# Side-chain changes in a minibinder against a putative ABC transporter ATP-binding protein

The target is a putative ATP-binding protein of an ABC transport system from Eubacteriales, and the binder is a 65-residue miniprotein.

Target sequence: MIELREIYKEFKYGDSVQGVLNGINLDIKDGDFITIMGKSGSGKTTLLNHLALLLEPSKGKIIFNNKEVNFKKESEVNTIRKKHYGLIFQNPNLIPCLNPLENVLIASDKDDKKTRNIAIDLLNKVGLADKIKCDVKALSGGEAQRVAIVRALINEPDIILCDEPTGALDEKNSKNIIDLLLDIKKEKNCSLIIVTHDNLIGELGSRRLIIEEGKVNALKPR

Starting binder: MKKLKIEKIKYVPSEDGDDLELMVEVTDDEDDEDAVEFPEEQGRRIGNKIYFPDFFRFLYVLASQ

Predicted starting complex, target first:
Amino acid sequence: MIELREIYKEFKYGDSVQGVLNGINLDIKDGDFITIMGKSGSGKTTLLNHLALLLEPSKGKIIFNNKEVNFKKESEVNTIRKKHYGLIFQNPNLIPCLNPLENVLIASDKDDKKTRNIAIDLLNKVGLADKIKCDVKALSGGEAQRVAIVRALINEPDIILCDEPTGALDEKNSKNIIDLLLDIKKEKNCSLIIVTHDNLIGELGSRRLIIEEGKVNALKPR
Amino acid sequence: MKKLKIEKIKYVPSEDGDDLELMVEVTDDEDDEDAVEFPEEQGRRIGNKIYFPDFFRFLYVLASQ
Repeated sequence: MIELREIYKEFKYGDSVQGVLNGINLDIKDGDFITIMGKSGSGKTTLLNHLALLLEPSKGKIIFNNKEVNFKKESEVNTIRKKHYGLIFQNPNLIPCLNPLENVLIASDKDDKKTRNIAIDLLNKVGLADKIKCDVKALSGGEAQRVAIVRALINEPDIILCDEPTGALDEKNSKNIIDLLLDIKKEKNCSLIIVTHDNLIGELGSRRLIIEEGKVNALKPR
Repeated sequence: MKKLKIEKIKYVPSEDGDDLELMVEVTDDEDDEDAVEFPEEQGRRIGNKIYFPDFFRFLYVLASQ
């Protein structure tokens, strides 16, 4: 469970200050499927990065499993992310000097055969069995995103956060990636949060939210 | 923002030895097709090596482009 309580976030650009999150209250429960609709500049990426414990709020607090997150205790925050989180961004951000298998493994600090076999099995399950050692530049956008999804799964997360996971893909690959995420959610019964500007994806959530001008509200179900 | 080529990435012991941190070795080869943009103030930097507390911090830097 993640709770955001009165979250404000400001960024400073020289002498000016930009308020990006303007009093966010949001609870994420175990097994939730949440879609958060937002246009460019709405604060959706900043919101997702607070949920991921990657940004410290300017005001307010973040609660993880009934304990306030203390960003001054960096080692504790890193442990929370490693044990509980999978992160998927619009750009797969695969490391060019690593093959797909190595890209998956680098997300885990464990260097053992069990982890390697899990990575291979996951890559096989997403249809990449014949590409686990290829040059990542040879992957299509959809294939690269599948590697990024497997990379997000290697630590067995119970919370998966997605920022525009299909924003760089054509319609066919977008559907395939969304279907993969839904299958993962169903199999693992993890919490899945997707921020997006795509109305079709935004309508898929069990909880459907909208962020506008740094404020989050429920999206009306009808 | 500076375009850098990632030559090597691996976990190394942290300074206190109790944890691992991610070491990213880079070269200033902005003409290389594999070069990626790095914010200049991200990560603890020693020579051509940039250190991150974990993979998530490194991924956040890449995704912030």

The target site combines hydrophobic residues (Leu54, Leu87, Phe89, Ile95, Leu98, Ile106, Ala107) with charged ones (Arg81, Lys82, Asp109, Lys137, Arg151). The binder covers it with a helix, two strands and nearby loops. All structures and binding changes here come from computation, not experiment.

Each variant is compared with the working design, the highest-ranking sequence up to that point. Changes always refer to binder positions.

## I46E

This change is predicted to be beneficial. Position 46 lies in the binder's third strand, and neither isoleucine nor glutamate keeps in contact with the target. Elsewhere, binder Ile6 leaves target Ile95 and binder Pro53 leaves target Glu74, so the contacts do not explain the gain. I46E enters the working design.

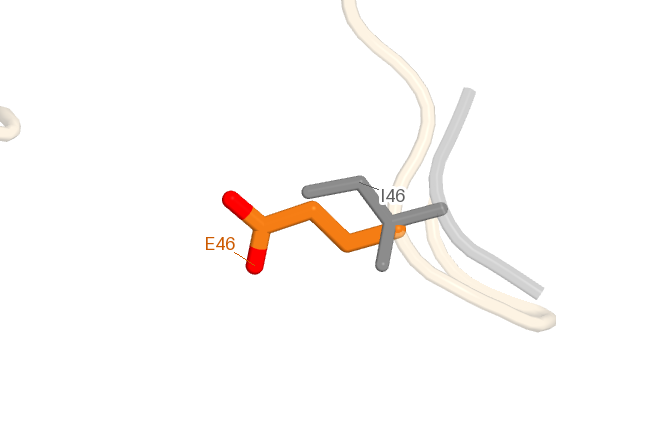
I46E has no target residue near enough to draw; in the close-ups, old side chains are gray, new ones orange and target residues blue. Each close-up shows one of several predicted models, with close polar atoms joined by dashes; the text follows the consensus of the predictions, so the two can differ.

## F55P

Predicted affinity falls sharply. Phe55, in the binder's helix, rests against target Ile106, Ala107 and Arg151. Proline keeps the first two but loses Arg151, while binder Leu59 shifts toward that arginine and away from target Phe89 and Asn93. The smaller ring probably underfills the space and disturbs neighboring packing. Phe55 stays.

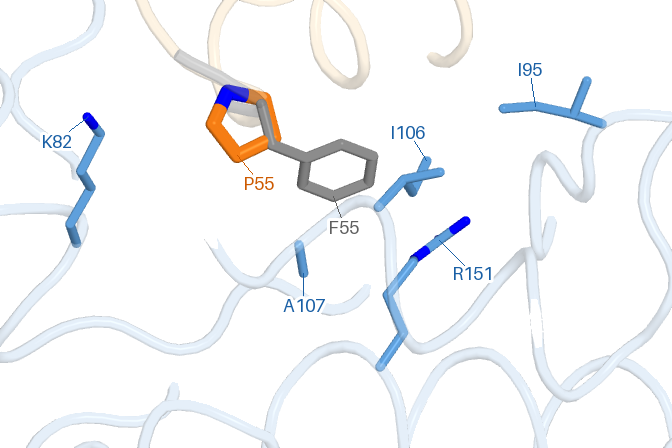
F55P with target Ile95, Ile106, Ala107 and Arg151.

## D19Y + D54L

The pair ranks far lower. Both are binder loop positions: Asp19 has no lasting target contact, whereas Asp54 touches target Asn78 and forms a salt bridge with Arg81. The variant cannot be placed reliably on the target. Leucine cannot pair with arginine's charge, which is a plausible cause, but the tyrosine may contribute. Neither is kept.

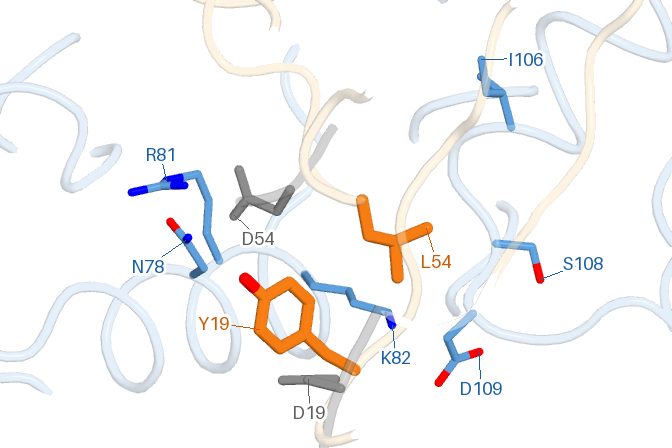
D19Y + D54L with target Asn78, Arg81, Lys82 and Asp109.

## F56N + F58L

Together these helix changes are computed to be favorable. Binder Phe56 lies against target Arg81, Lys82, Tyr85 and Leu87. Asparagine keeps contact with Arg81 and Leu87 and hydrogen-bonds to the backbone of Arg81 and Tyr85. Binder Leu58 only grazes target Ile95, which Phe58 leans on.

Nearby, binder Ile6 replaces Ile9 against target Ile95, binder Asp54 trades target Asn78 for Lys82, and binder Leu59 gains target Leu87. An amide satisfying exposed backbone groups is an appealing explanation, but neither change is tested alone. Both join the working design.

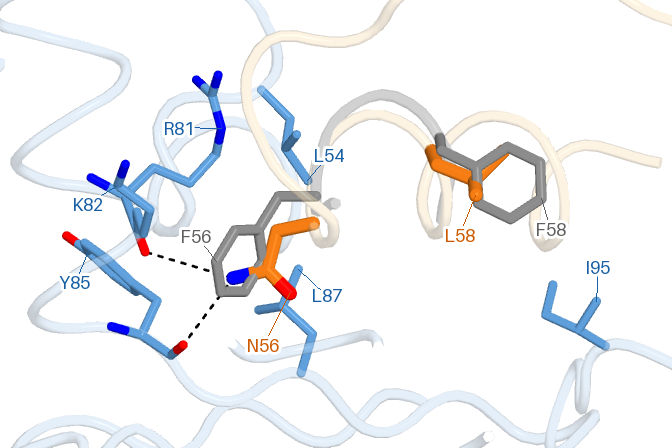
F56N + F58L with target Arg81, Tyr85, Leu87 and Ile95.

## D54W

This variant is predicted to be strongly deleterious. Tryptophan keeps target Lys82 and reaches Ala107, Ser108, Asp109 and Asn155, but the salt bridge to Arg81 disappears. Binder Asn56 also loses its contact and hydrogen bond with Arg81, and binder Tyr11 leaves target Ser108. The added surface apparently cannot replace the polar interactions around Arg81, so Asp54 remains.

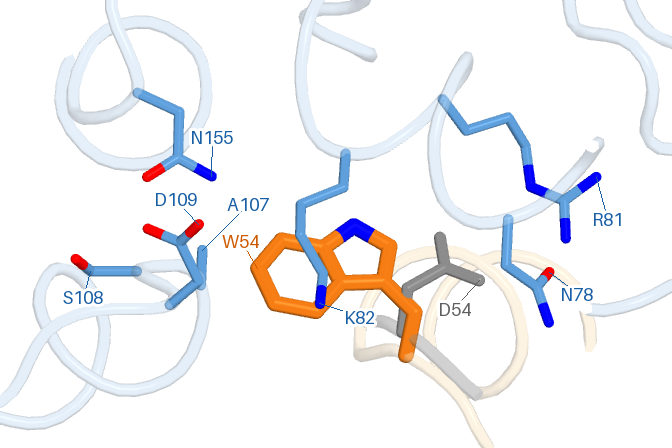
D54W with target Arg81, Lys82, Ala107, Ser108, Asp109 and Asn155.

## I6K + N56L

Predicted affinity drops steeply, and the model finds no dependable binding arrangement. Lysine puts a charge where Ile6, in the binder's first strand, meets hydrophobic target Ile95. Leucine's side chain cannot make Asn56's hydrogen bonds to the target backbone. Either could matter, although the earlier Phe56 binds in the model without those bonds. Both are discarded.

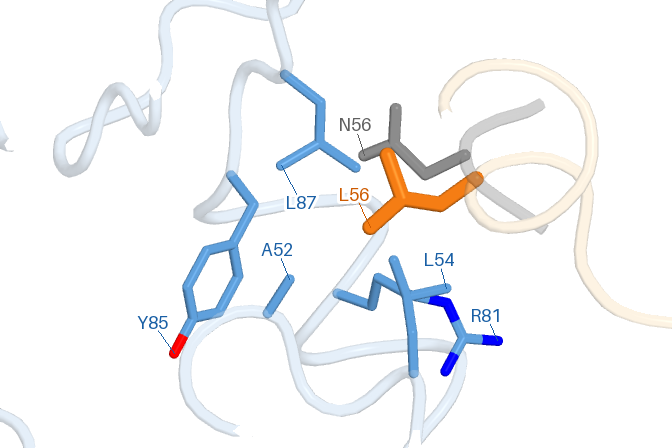
N56L, laid onto the earlier design's pose, with target Arg81, Tyr85 and Leu87.

## K10H

The change is predicted to be neutral. Lysine and histidine at this first-strand position both just brush target Ile106, so there seems little to gain or lose. The working design keeps Lys10.

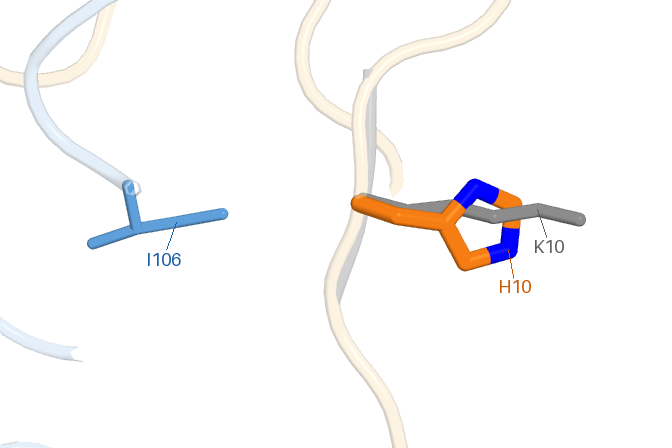
K10H beside target Ile106.

## Y11R

Arginine ranks about level with tyrosine. Tyr11, in the binder's first strand, hydrogen-bonds to the backbone of target Ile106 and contacts Ile106, Ser108 and Asp109. Arginine still touches Ile106, bonds to the backbone of Leu105, Ser108 and Lys110, and forms a salt bridge with Asp111.

Binder Asp19 and Leu20 gain polar links to target Lys82, while Leu20 leaves target Asp109. One network seems to replace another of similar value, and the change is not adopted.

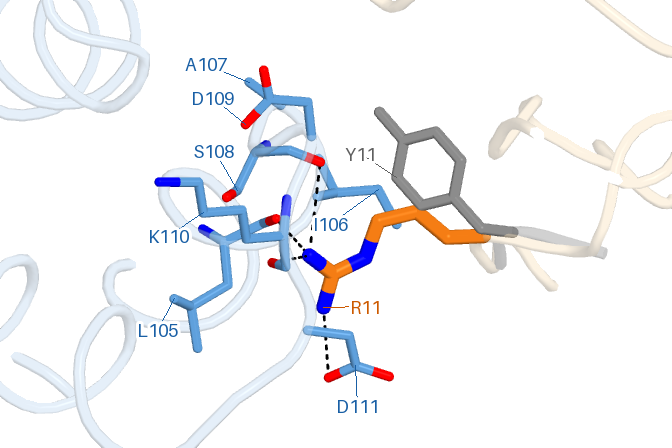
Y11R with target Leu105, Ile106, Ser108, Lys110 and Asp111.

## F55R

This substitution is computed to be highly unfavorable, with no trustworthy placement of the binder. It would bring a positive charge to hydrophobic target Ile106 and Ala107, next to the positive Arg151. Together with the proline result, this suggests that the spot prefers a large nonpolar side chain. Phe55 is retained.

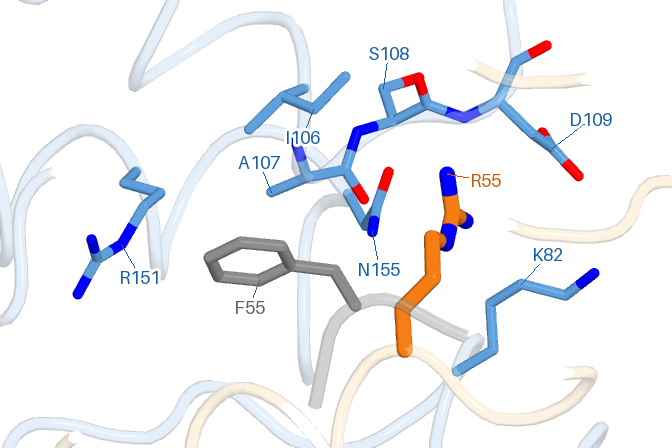
F55R, laid onto the earlier design's pose, with target Ile106, Ala107 and Arg151.

## Y11E + E33L

The combination ranks much lower. Binder Glu11 loses tyrosine's backbone hydrogen bond and only skims target Leu105, Ile106, Ser108 and Asp109, the last of which may repel it. In a binder loop, Leu33 gives up Glu33's salt bridge to target Lys137, and neighboring Asp34 loses both target Lys137 and Pro96. With two regions disrupted, the cost cannot be assigned to either change. Neither carries forward.

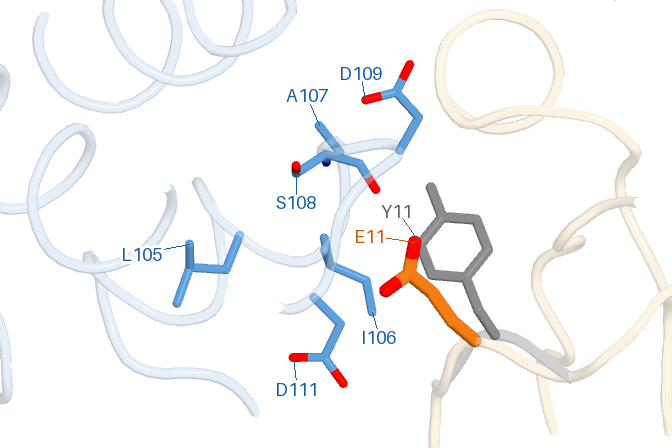
Y11E with target Leu105, Ile106, Ser108 and Asp109.

## K10R

Predicted affinity holds steady. Arginine keeps the charge and the glancing contact with target Ile106, while binder Ile9 takes over from Ile6 against target Ile95. Position 10 again looks peripheral, and lysine stays.

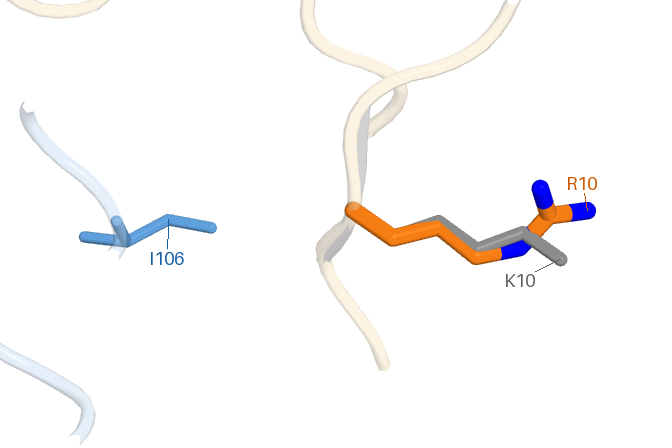
K10R beside target Ile106.

## L20E + D54P

These changes are predicted to be very deleterious, and the binder's position becomes uncertain. Leu20, in the binder's second strand, touches target Asp109, so glutamate would bring like charges together. Proline at 54 removes the salt bridge to target Arg81 and constrains the loop before the helix. This fits the other replacements of Asp54 without isolating the cause. The working design is unchanged.

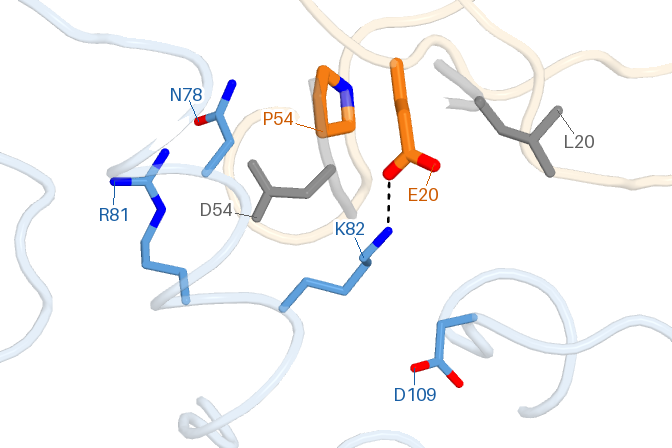
L20E + D54P with target Arg81, Lys82 and Asp109.

## S64Q

The computed effect is neutral. Near the end of the binder's helix, neither serine nor the longer glutamine engages the target consistently. Ser64 is kept.

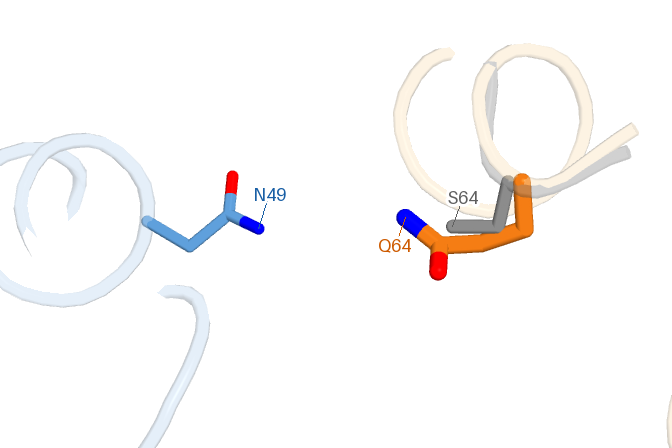
S64Q with target Asn49.

## L20K

This variant ranks roughly alongside the working design. Lysine preserves leucine's contact with target Asp109 and adds a hydrogen bond to its backbone, but forms no salt bridge. A bond that competes with water may be worth little. Leu20 remains.

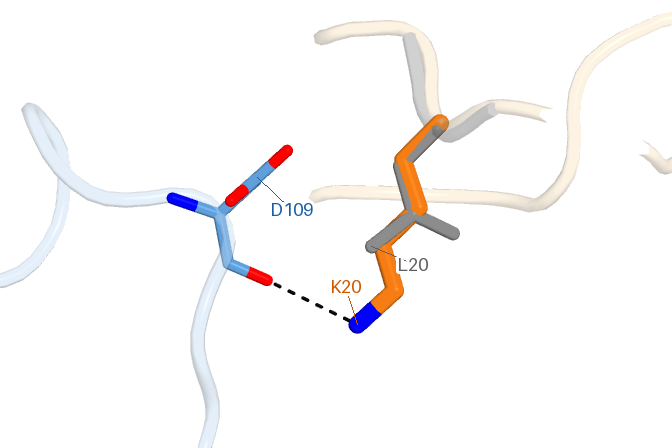
L20K beside target Asp109.

## Y11N

Predicted affinity is essentially unchanged. Asparagine keeps the hydrogen bond to the backbone of target Ile106 but loses tyrosine's packing. Binder Asp19 gains a salt bridge to target Lys82, and binder Leu20 a backbone hydrogen bond to it, which may compensate. The aromatic ring appears dispensable, though Tyr11 stays.

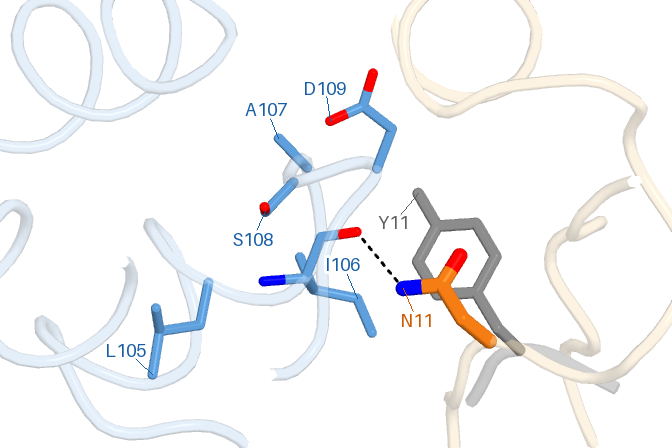
Y11N with target Ile106, Ser108 and Asp109.

## D19V

Valine is predicted to be neutral. Binder Asp19 only brushes target Ser75, and valine has no persistent contact. This tolerance points toward D54L as the problem in D19Y + D54L, although tyrosine is much larger than valine. The change is not taken up.

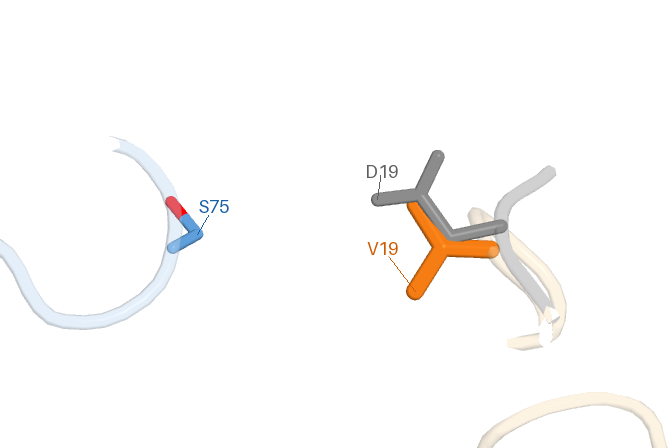
D19V with target Ser75.

## The resulting design

The best design overall carries I46E + F56N + F58L. It ranks far higher than the start, and its interface is predicted with confidence.

Final binder: MKKLKIEKIKYVPSEDGDDLELMVEVTDDEDDEDAVEFPEEQGRREGNKIYFPDFNRLLYVLASQ

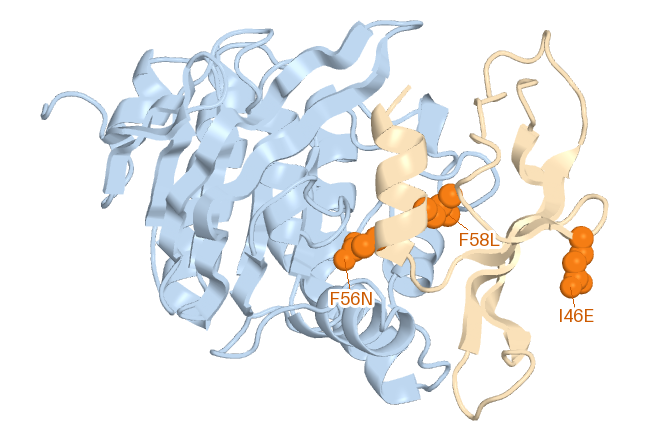
The final complex, with the target pale blue, the binder pale orange and side chains that differ from the start as orange spheres.

## What this target wants from a binder

The predictions favor a large nonpolar side chain at binder position 55, against target Ile106 and Ala107, and aspartate at 54, paired with target Arg81. These have the clearest support from single changes. They also favor Asn56, bonding to the target backbone, in combination with Leu58, and Glu46 for reasons the contacts leave open.

At binder position 11, tyrosine, arginine and asparagine do comparably well, and each hydrogen-bonds to the target backbone around Ile106. Binder Ile6, Ile9, Leu22, Arg57, Leu59, Tyr60, Leu62 and Ala63 supply further packing, and Glu33 and Asp34 pair with target Lys137, though none is tested alone. Positions 10, 19, 20 and 64 accept the single changes tried without predicted gain.

The predictions argue against proline or arginine at 55 and against removing the acid at 54. On weaker evidence from paired changes, they also disfavor acids near target Asp109, loss of the Lys137 salt bridges, and lysine at 6 combined with leucine at 56.